User: The target is a bacterial polymerase beta nucleotidyltransferase domain-containing protein.

Target sequence: MTPQHYPEDQLKADILSIAKKHFDLLTTKIFIFGSRATDKGDDRSDIDLGIESNPPISLDSLQKFKEELDNLNTLYTIDVVNFNQVSSEFNKVASQKKIYLN

Starting nanobody, numbered sequentially along the chain: QVQLVESGGGLVQPGGSLRLSCAASGFTDRILIMAWFRQAPGKEREGVSWLFTKSGGTTYVDSVKDRFTISRHNANNTVYLQMNMLKPEDTAIYYCAALAYSPDGDTGGPIEYWGQGTQVTVSS

Predicted starting complex, target first:
Amino acid sequence: MTPQHYPEDQLKADILSIAKKHFDLLTTKIFIFGSRATDKGDDRSDIDLGIESNPPISLDSLQKFKEELDNLNTLYTIDVVNFNQVSSEFNKVASQKKIYLN
Amino acid sequence: QVQLVESGGGLVQPGGSLRLSCAASGFTDRILIMAWFRQAPGKEREGVSWLFTKSGGTTYVDSVKDRFTISRHNANNTVYLQMNMLKPEDTAIYYCAALAYSPDGDTGGPIEYWGQGTQVTVSS
Repeated sequence: MTPQHYPEDQLKADILSIAKKHFDLLTTKIFIFGSRATDKGDDRSDIDLGIESNPPISLDSLQKFKEELDNLNTLYTIDVVNFNQVSSEFNKVASQKKIYLN
Repeated sequence: QVQLVESGGGLVQPGGSLRLSCAASGFTDRILIMAWFRQAPGKEREGVSWLFTKSGGTTYVDSVKDRFTISRHNANNTVYLQMNMLKPEDTAIYYCAALAYSPDGDTGGPIEYWGQGTQVTVSS
């Protein structure tokens, strides 16, 4: 058993708690995508976190969100992708395996 | 910069096979997804199959499942699409595409790269 593993439910809760400080969660959706969304749970994989919002979030809010995520006591690298800049074609690809936190 | 070059398209009879290749070059370390899209005449471009580069996980649109296989040759960042049991409805321009992190810490959003496309024609 590796003590490096942050419990997944706690990580999701902490991410959502941080997001609430910076975004309006009624208009902003936060989700996990990529390898962790596919049920191939390799504990050493980066966590790919996506954000979609209408109206779009500000770059300042995104930067502050990323900074607080970096302060979490976890061995994972949390990579944040703003999906408002992703084409509808690629969004459809990514959306087939999204796990929404809100 | 990432550059994508497709090859392997052509004319084939129904039931036949083709193998498409996509060679990626440049700053490929930041690529999250390598994907094949296709655009049939008069239709919007749609995703066909994609691969997540960190895990190697693969996904297929339902219409090609069990007929198409996406794979990757790690040594040269080449992604393949093996297309078997081809049908006239598979006729399209096939595009290789990649979704990559922004080089400046991901605050500017991801960057999409697209190849030029290769024609696949399935005709009796």

Advisor: Every structure and every change in binding here is a prediction, not a measurement.

User: The first design is Gly108Asp/Gly109Phe, in the binder's CDR3, where both glycines only graze target Gln85. What happens?

Advisor: The pair is predicted to be tolerated, without gain, so the starting nanobody remains the parent sequence. Asp108 forms a salt bridge with target Lys66 and meets Leu62, while Phe109 rests against target Asn82 and Gln85. The contacts don't explain the lack of benefit.

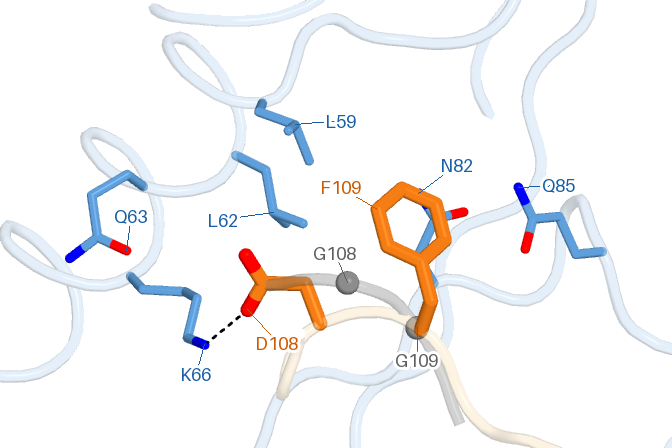
Gly108Asp/Gly109Phe near target Leu62, Lys66, Asn82 and Gln85, with old side chains gray, new ones orange and target residues blue. Here and below, any dashes link polar atoms that lie close in one sampled model; a bond that most other predictions lack is treated as absent in the text.

User: What about Lys54Arg/Gly109Asn? Lys54, in CDR2, forms salt bridges with target Asp46, Asp48 and Asp79, and Gly109 grazes target Gln85.

Advisor: This design is more likely to bind, by the model, and becomes the parent sequence. Arg54 keeps those bridges. Asn109 and the Gly108 backbone both hydrogen-bond to target Asn82. Arginine's broad charged group may suit the acidic cluster, or the new bonds may anchor CDR3.

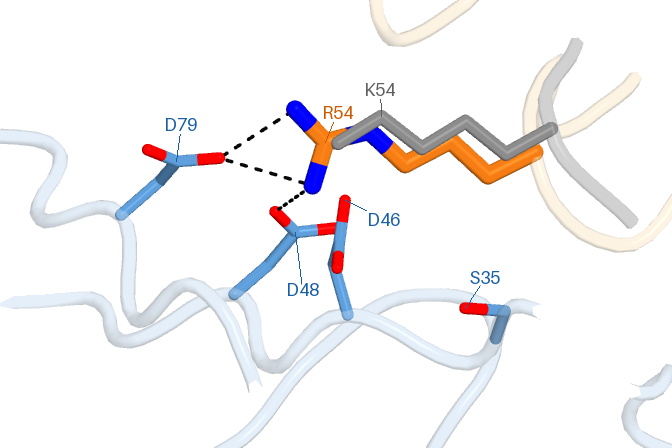
Lys54Arg beside target Ser35, Asp46, Asp48 and Asp79.

User: How does Trp50Met/Pro110Leu fare? Trp50, in CDR2, lies against target Val93 and Gln96, and Pro110, in CDR3, against target Val81, Gln85 and Val86.

Advisor: It is predicted to be damaging and is dropped. Met50 reaches target Phe90, Val93 and Ala94, but Leu110 makes only glancing contacts, and Asn109 loses its bond to target Asn82. Proline's rigid ring may help hold CDR3 in shape.

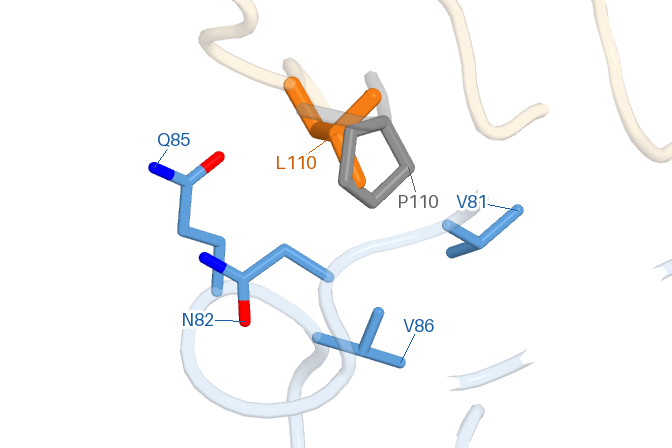
Pro110Leu beside target Val81, Asn82, Gln85 and Val86.

User: And Tyr101Leu/Thr107Asp, in CDR3? Tyr101 hydrogen-bonds to target Asp79 and touches Val81, while Thr107 skims target Leu62 and Lys66.

Advisor: These edits are predicted to be advantageous, and both join the parent sequence. Leu101 rests on target Asp79 without the hydrogen bond, and Asp107 only brushes target Leu59, Leu62 and Gln63. Nothing in these contacts accounts for the gain.

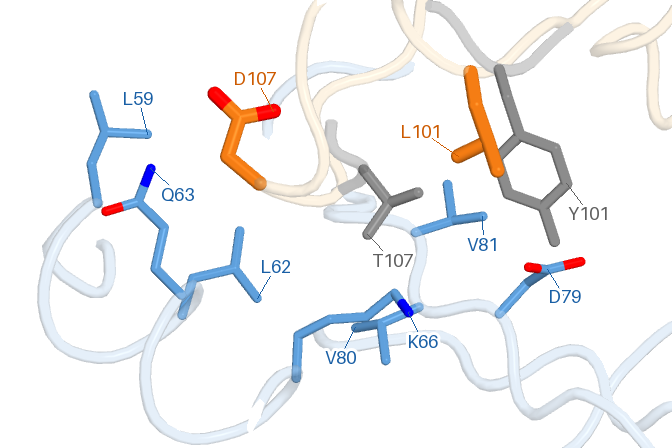
Tyr101Leu/Thr107Asp with target Leu59, Leu62, Gln63, Lys66, Asp79 and Val81.

User: What does Leu99Phe/Asp106Leu do? In CDR3, Leu99 sits against target Phe90, and Asp106 lightly touches target Lys66.

Advisor: By the model, binding is about as likely as before, so the parent sequence stays. Phe99 meets target Glu89 and Phe90, and Leu106 leans on target Lys66. However, binder Ala35 and Phe37 lose target Phe90, and binder Arg45 loses its salt bridge to target Glu89. The larger ring seems to trade contacts with its neighbours.

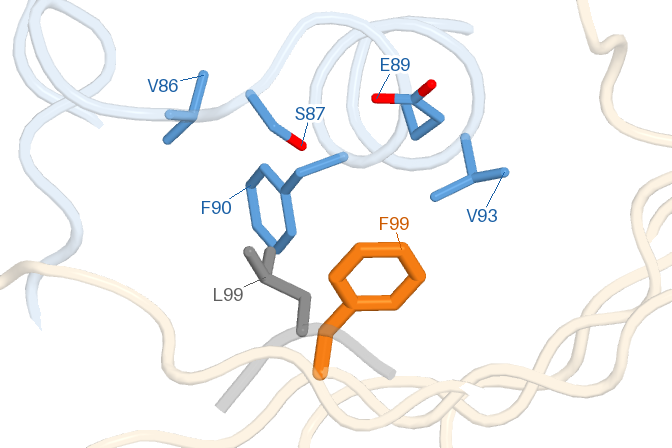
Leu99Phe among target Val86, Ser87, Glu89, Phe90 and Val93.

User: Consider Leu101Arg/Pro110Phe. Leu101 touches target Asp79, and Pro110 covers target Val81, Gln85 and Val86.

Advisor: This design is far less likely to bind, by the model, and is discarded. Arg101 forms a salt bridge with target Asp79 but sits near the positive Lys66. Phe110 retains only target Val81, and Gly108 loses its backbone bond to target Asn82. Charge repulsion, a distorted loop or both could be responsible.

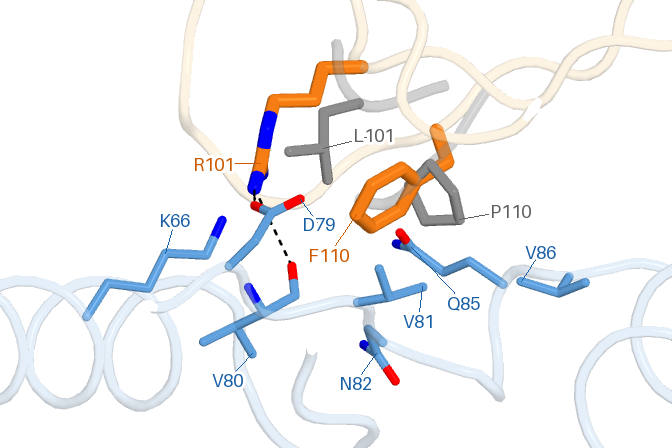
Leu101Arg/Pro110Phe with target Lys66, Asp79, Val81, Asn82 and Gln85.

User: What about Asp107Leu/Glu112Leu? Asp107 brushes target Leu59, Leu62 and Gln63. Glu112, also in CDR3, hydrogen-bonds to target Ser87's side chain and backbone and touches Phe90.

Advisor: The pair is predicted to be severely damaging and is not kept. Leu107 meets target Gln63 and Lys66. Leu112 still touches target Phe90, but its side chain cannot hydrogen-bond to Ser87, a plausible cause of the decline.

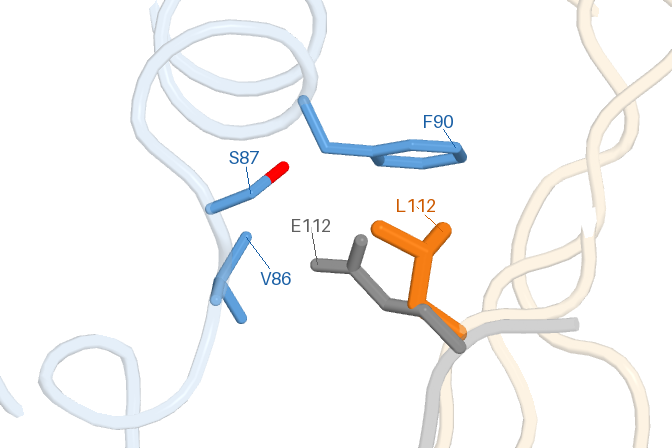
Glu112Leu beside target Val86, Ser87 and Phe90.

User: In CDR2, Ser55 rests on target Ser35 and Gly57 grazes target Lys40. What follows from Ser55Gly/Gly57Ala?

Advisor: Binding becomes more likely, by the model, making this the parent sequence. Gly55 hardly touches target Ser35, but Ala57 settles against target Ser35 and Thr38. The backbones of Ala57 and Arg54 both bond to that serine, and binder Arg30 gains a salt bridge with target Asp79. Moving the flexible glycine may let the loop sit closer.

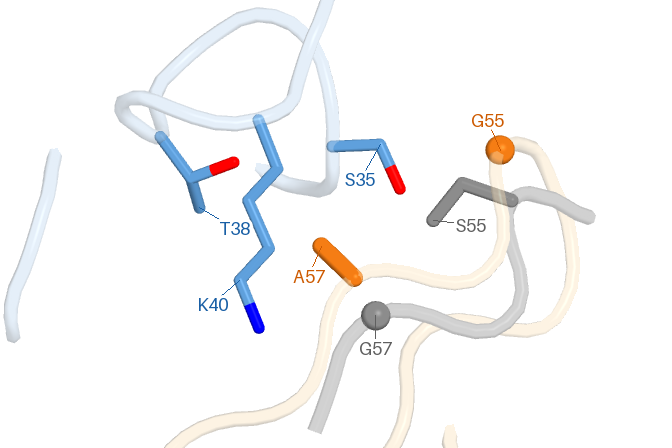
Ser55Gly/Gly57Ala near target Ser35, Thr38 and Lys40.

User: And Arg30Lys/Trp50Tyr? Arg30, in CDR1, pairs with target Asp79. Trp50 touches target Val93 and Gln96 and hydrogen-bonds to the valine's backbone.

Advisor: These edits are predicted to be damaging, so the parent sequence stands. Lys30 keeps the salt bridge and Tyr50 the hydrogen bond, but the smaller ring loses target Gln96, and Arg54 loses hydrogen bonds to target Thr77. Even conservative edits may loosen the fit.

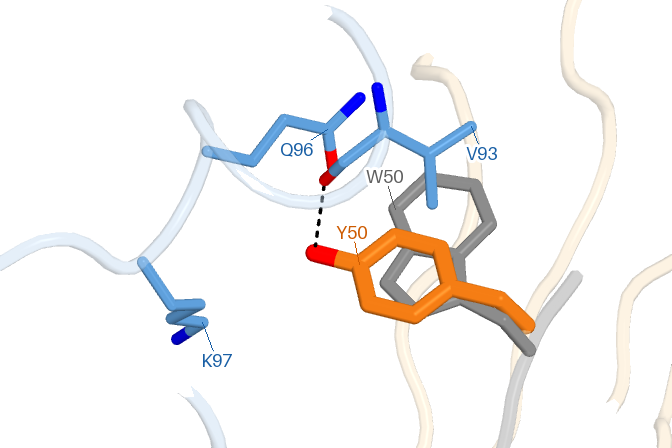
Trp50Tyr beside target Val93, Gln96 and Lys97.

User: How about Asp107Phe/Pro110Met? Asp107 now rests on target Leu59, and Pro110 on target Val81, Gln85 and Val86.

Advisor: By the model, this design is less likely to bind, and it is set aside. Phe107 meets target Gln63. Met110 keeps both target valines and makes a backbone bond to Gln85. Farther away, Arg30 loses its bridge to target Asp79, suggesting that an altered CDR3 shifts the other loops.

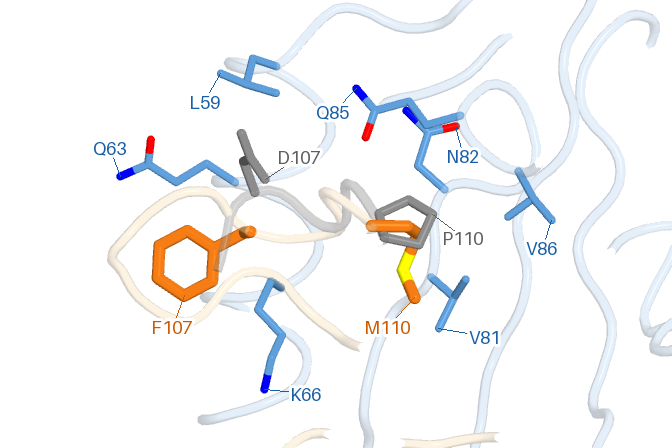
Asp107Phe/Pro110Met with target Leu59, Gln63, Val81, Gln85 and Val86.

User: What happens with Phe52Ser/Pro110Leu? Phe52, in CDR2, lies over target Gly34, and Pro110 has those same partners.

Advisor: The combination is predicted to be highly damaging and is dropped. Ser52 scarcely reaches target Gly34 and Asp48, although Leu110 contacts target Val81, Asn82, Phe83 and Val86. Leucine's contacts apparently cannot make up for losing the aromatic ring, the proline's rigidity or both.

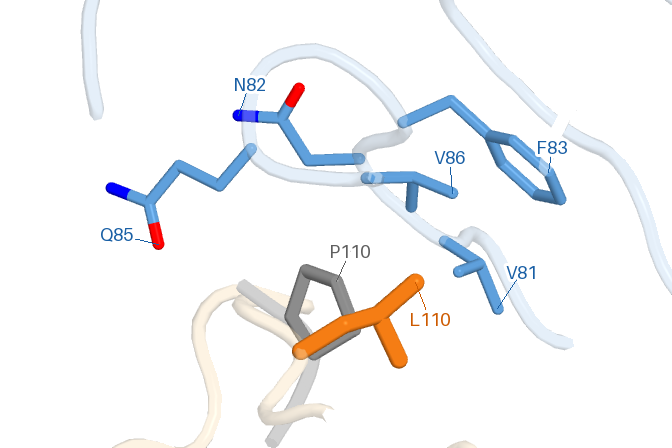
Pro110Leu among target Val81, Asn82, Phe83, Gln85 and Val86.

User: And Gly56His/Leu99Phe? The backbone of Gly56, in CDR2, bonds to target Ser35, and Leu99 touches target Phe90.

Advisor: They are predicted to be tolerated, with no advantage, leaving the parent sequence unchanged. His56 merely skims target Ser35. Phe99 again meets target Glu89 and Phe90 while binder Ala35, Phe37 and Arg45 give up contacts there, so gains and losses probably cancel.

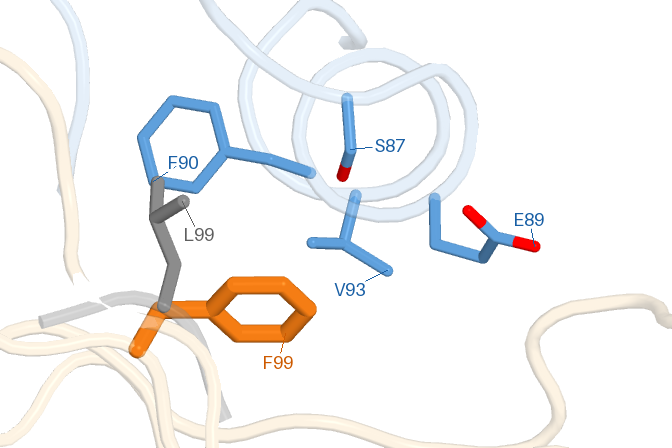
Leu99Phe beside target Ser87, Glu89, Phe90 and Val93.

User: What about Gly105Ser/Gly108Asn, in CDR3? Gly105 has no lasting target contact, and Gly108 bonds backbone to backbone with target Asn82.

Advisor: This design is predicted to be advantageous and becomes the parent sequence. Asn108 keeps that bond, nestles against target Leu62, and hydrogen-bonds to target Lys66 and the Val80 backbone. Ser105 only grazes target Lys66. An amide that both donates and accepts hydrogen bonds may suit this spot, though neither edit is assessed alone.

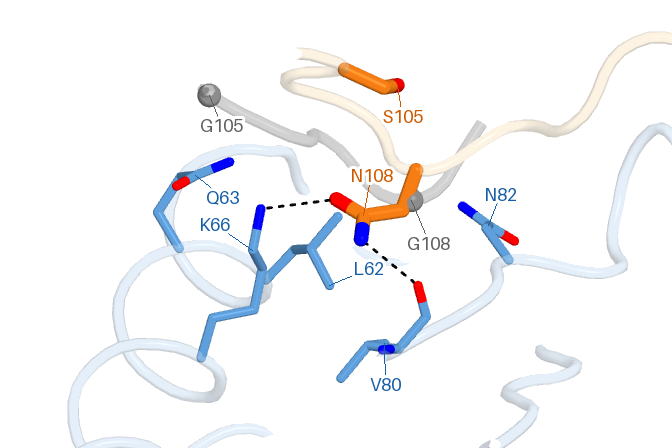
Gly105Ser/Gly108Asn with target Leu62, Gln63, Lys66, Val80 and Asn82.

User: Consider Phe52Gly/Glu112Pro. Phe52 now touches target Phe33, Gly34, Ala94 and Lys97, and Glu112 bonds to target Ser87.

Advisor: Binding is much less likely, by the model, so neither edit stays. Gly52 has only faint contact with target Gly34, and Pro112 touches target Phe90 without bonding to Ser87. The design probably suffers from giving up aromatic packing and a polar anchor together.

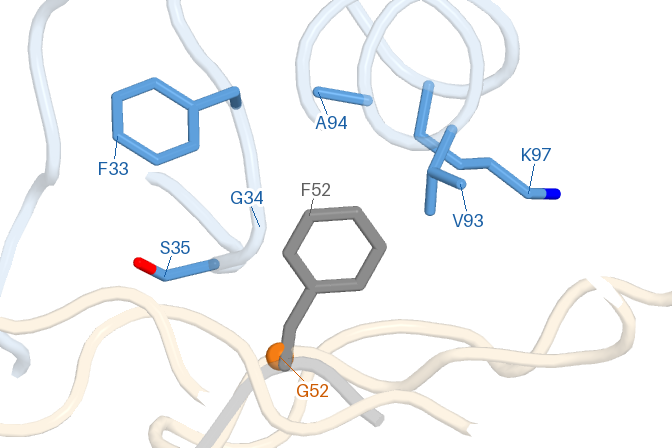
Phe52Gly among target Phe33, Gly34, Ala94 and Lys97.

User: How does Trp50Glu/Asn109Thr do? Trp50 contacts target Val93 and Gln96, while Asn109 bonds to target Asn82 and touches Gln85.

Advisor: It is predicted to be damaging, and the parent sequence is retained. Glu50 touches only target Val93, without the backbone bond, and Thr109 just brushes target Gln85. Both replacements seem unable to reproduce the original hydrogen bonds.

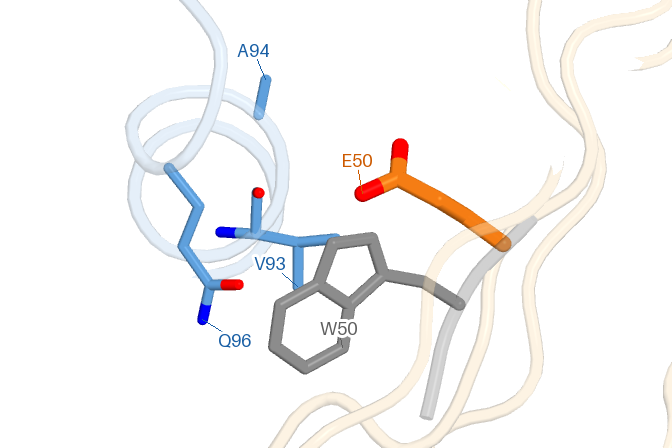
Trp50Glu beside target Val93, Ala94 and Gln96.

User: And Ala57Glu/Glu112Leu? Ala57 bonds to target Ser35 and touches Lys97, and Glu112 holds target Ser87.

Advisor: By the model, this design is less likely to bind and is not carried forward. Glu57 shifts to target Thr38, Leu112 again lacks the bonds to target Ser87, and Arg54 loses its bridge to target Asp46. A larger, charged residue may unsettle CDR2, but the two effects cannot be separated.

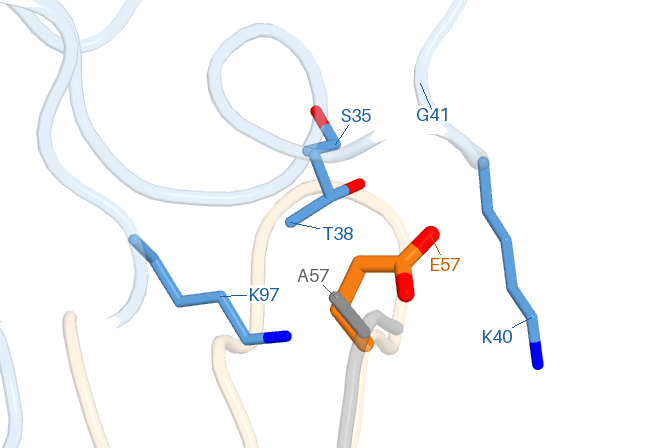
Ala57Glu near target Ser35, Thr38, Lys40 and Lys97.

User: Which design is best overall?

Advisor: The one carrying Lys54Arg/Ser55Gly/Gly57Ala/Tyr101Leu/Gly105Ser/Thr107Asp/Gly108Asn/Gly109Asn, which by the model is far more likely to bind than the start and has a confidently predicted interface.

Its sequence: QVQLVESGGGLVQPGGSLRLSCAASGFTDRILIMAWFRQAPGKEREGVSWLFTRGGATTYVDSVKDRFTISRHNANNTVYLQMNMLKPEDTAIYYCAALALSPDSDDNNPIEYWGQGTQVTVSS

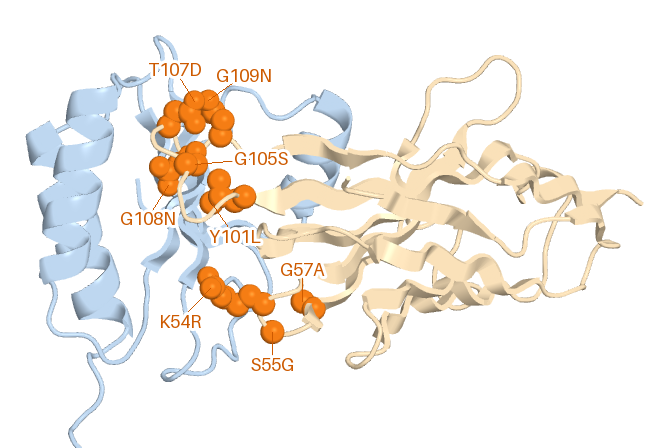
The final complex, with the target pale blue, the binder pale orange and side chains that differ from the start as orange spheres.

User: What does this target want from a binder?

Advisor: Because edits come in pairs, individual preferences are inferred. The predictions favor positive side chains, binder Arg30 and Arg54, facing the target's acidic Asp46, Asp48 and Asp79. They favor hydrophobic cover around target Phe90 and Val93, from binder Ile33, Phe37, Leu99 and Trp114, with large aromatics at positions 50 and 52. Small residues at binder positions 55 and 57 suit target Ser35. In CDR3, Asn108 and Asn109 supply hydrogen bonds around target Asn82, Pro110 offers rigid packing, and Glu112 holds target Ser87.

The predictions argue against replacing binder Trp50, Phe52, Pro110 or Glu112, since every design that does so fares worse. They also suggest avoiding positive charge near target Lys66, and extra bulk that only displaces existing contacts.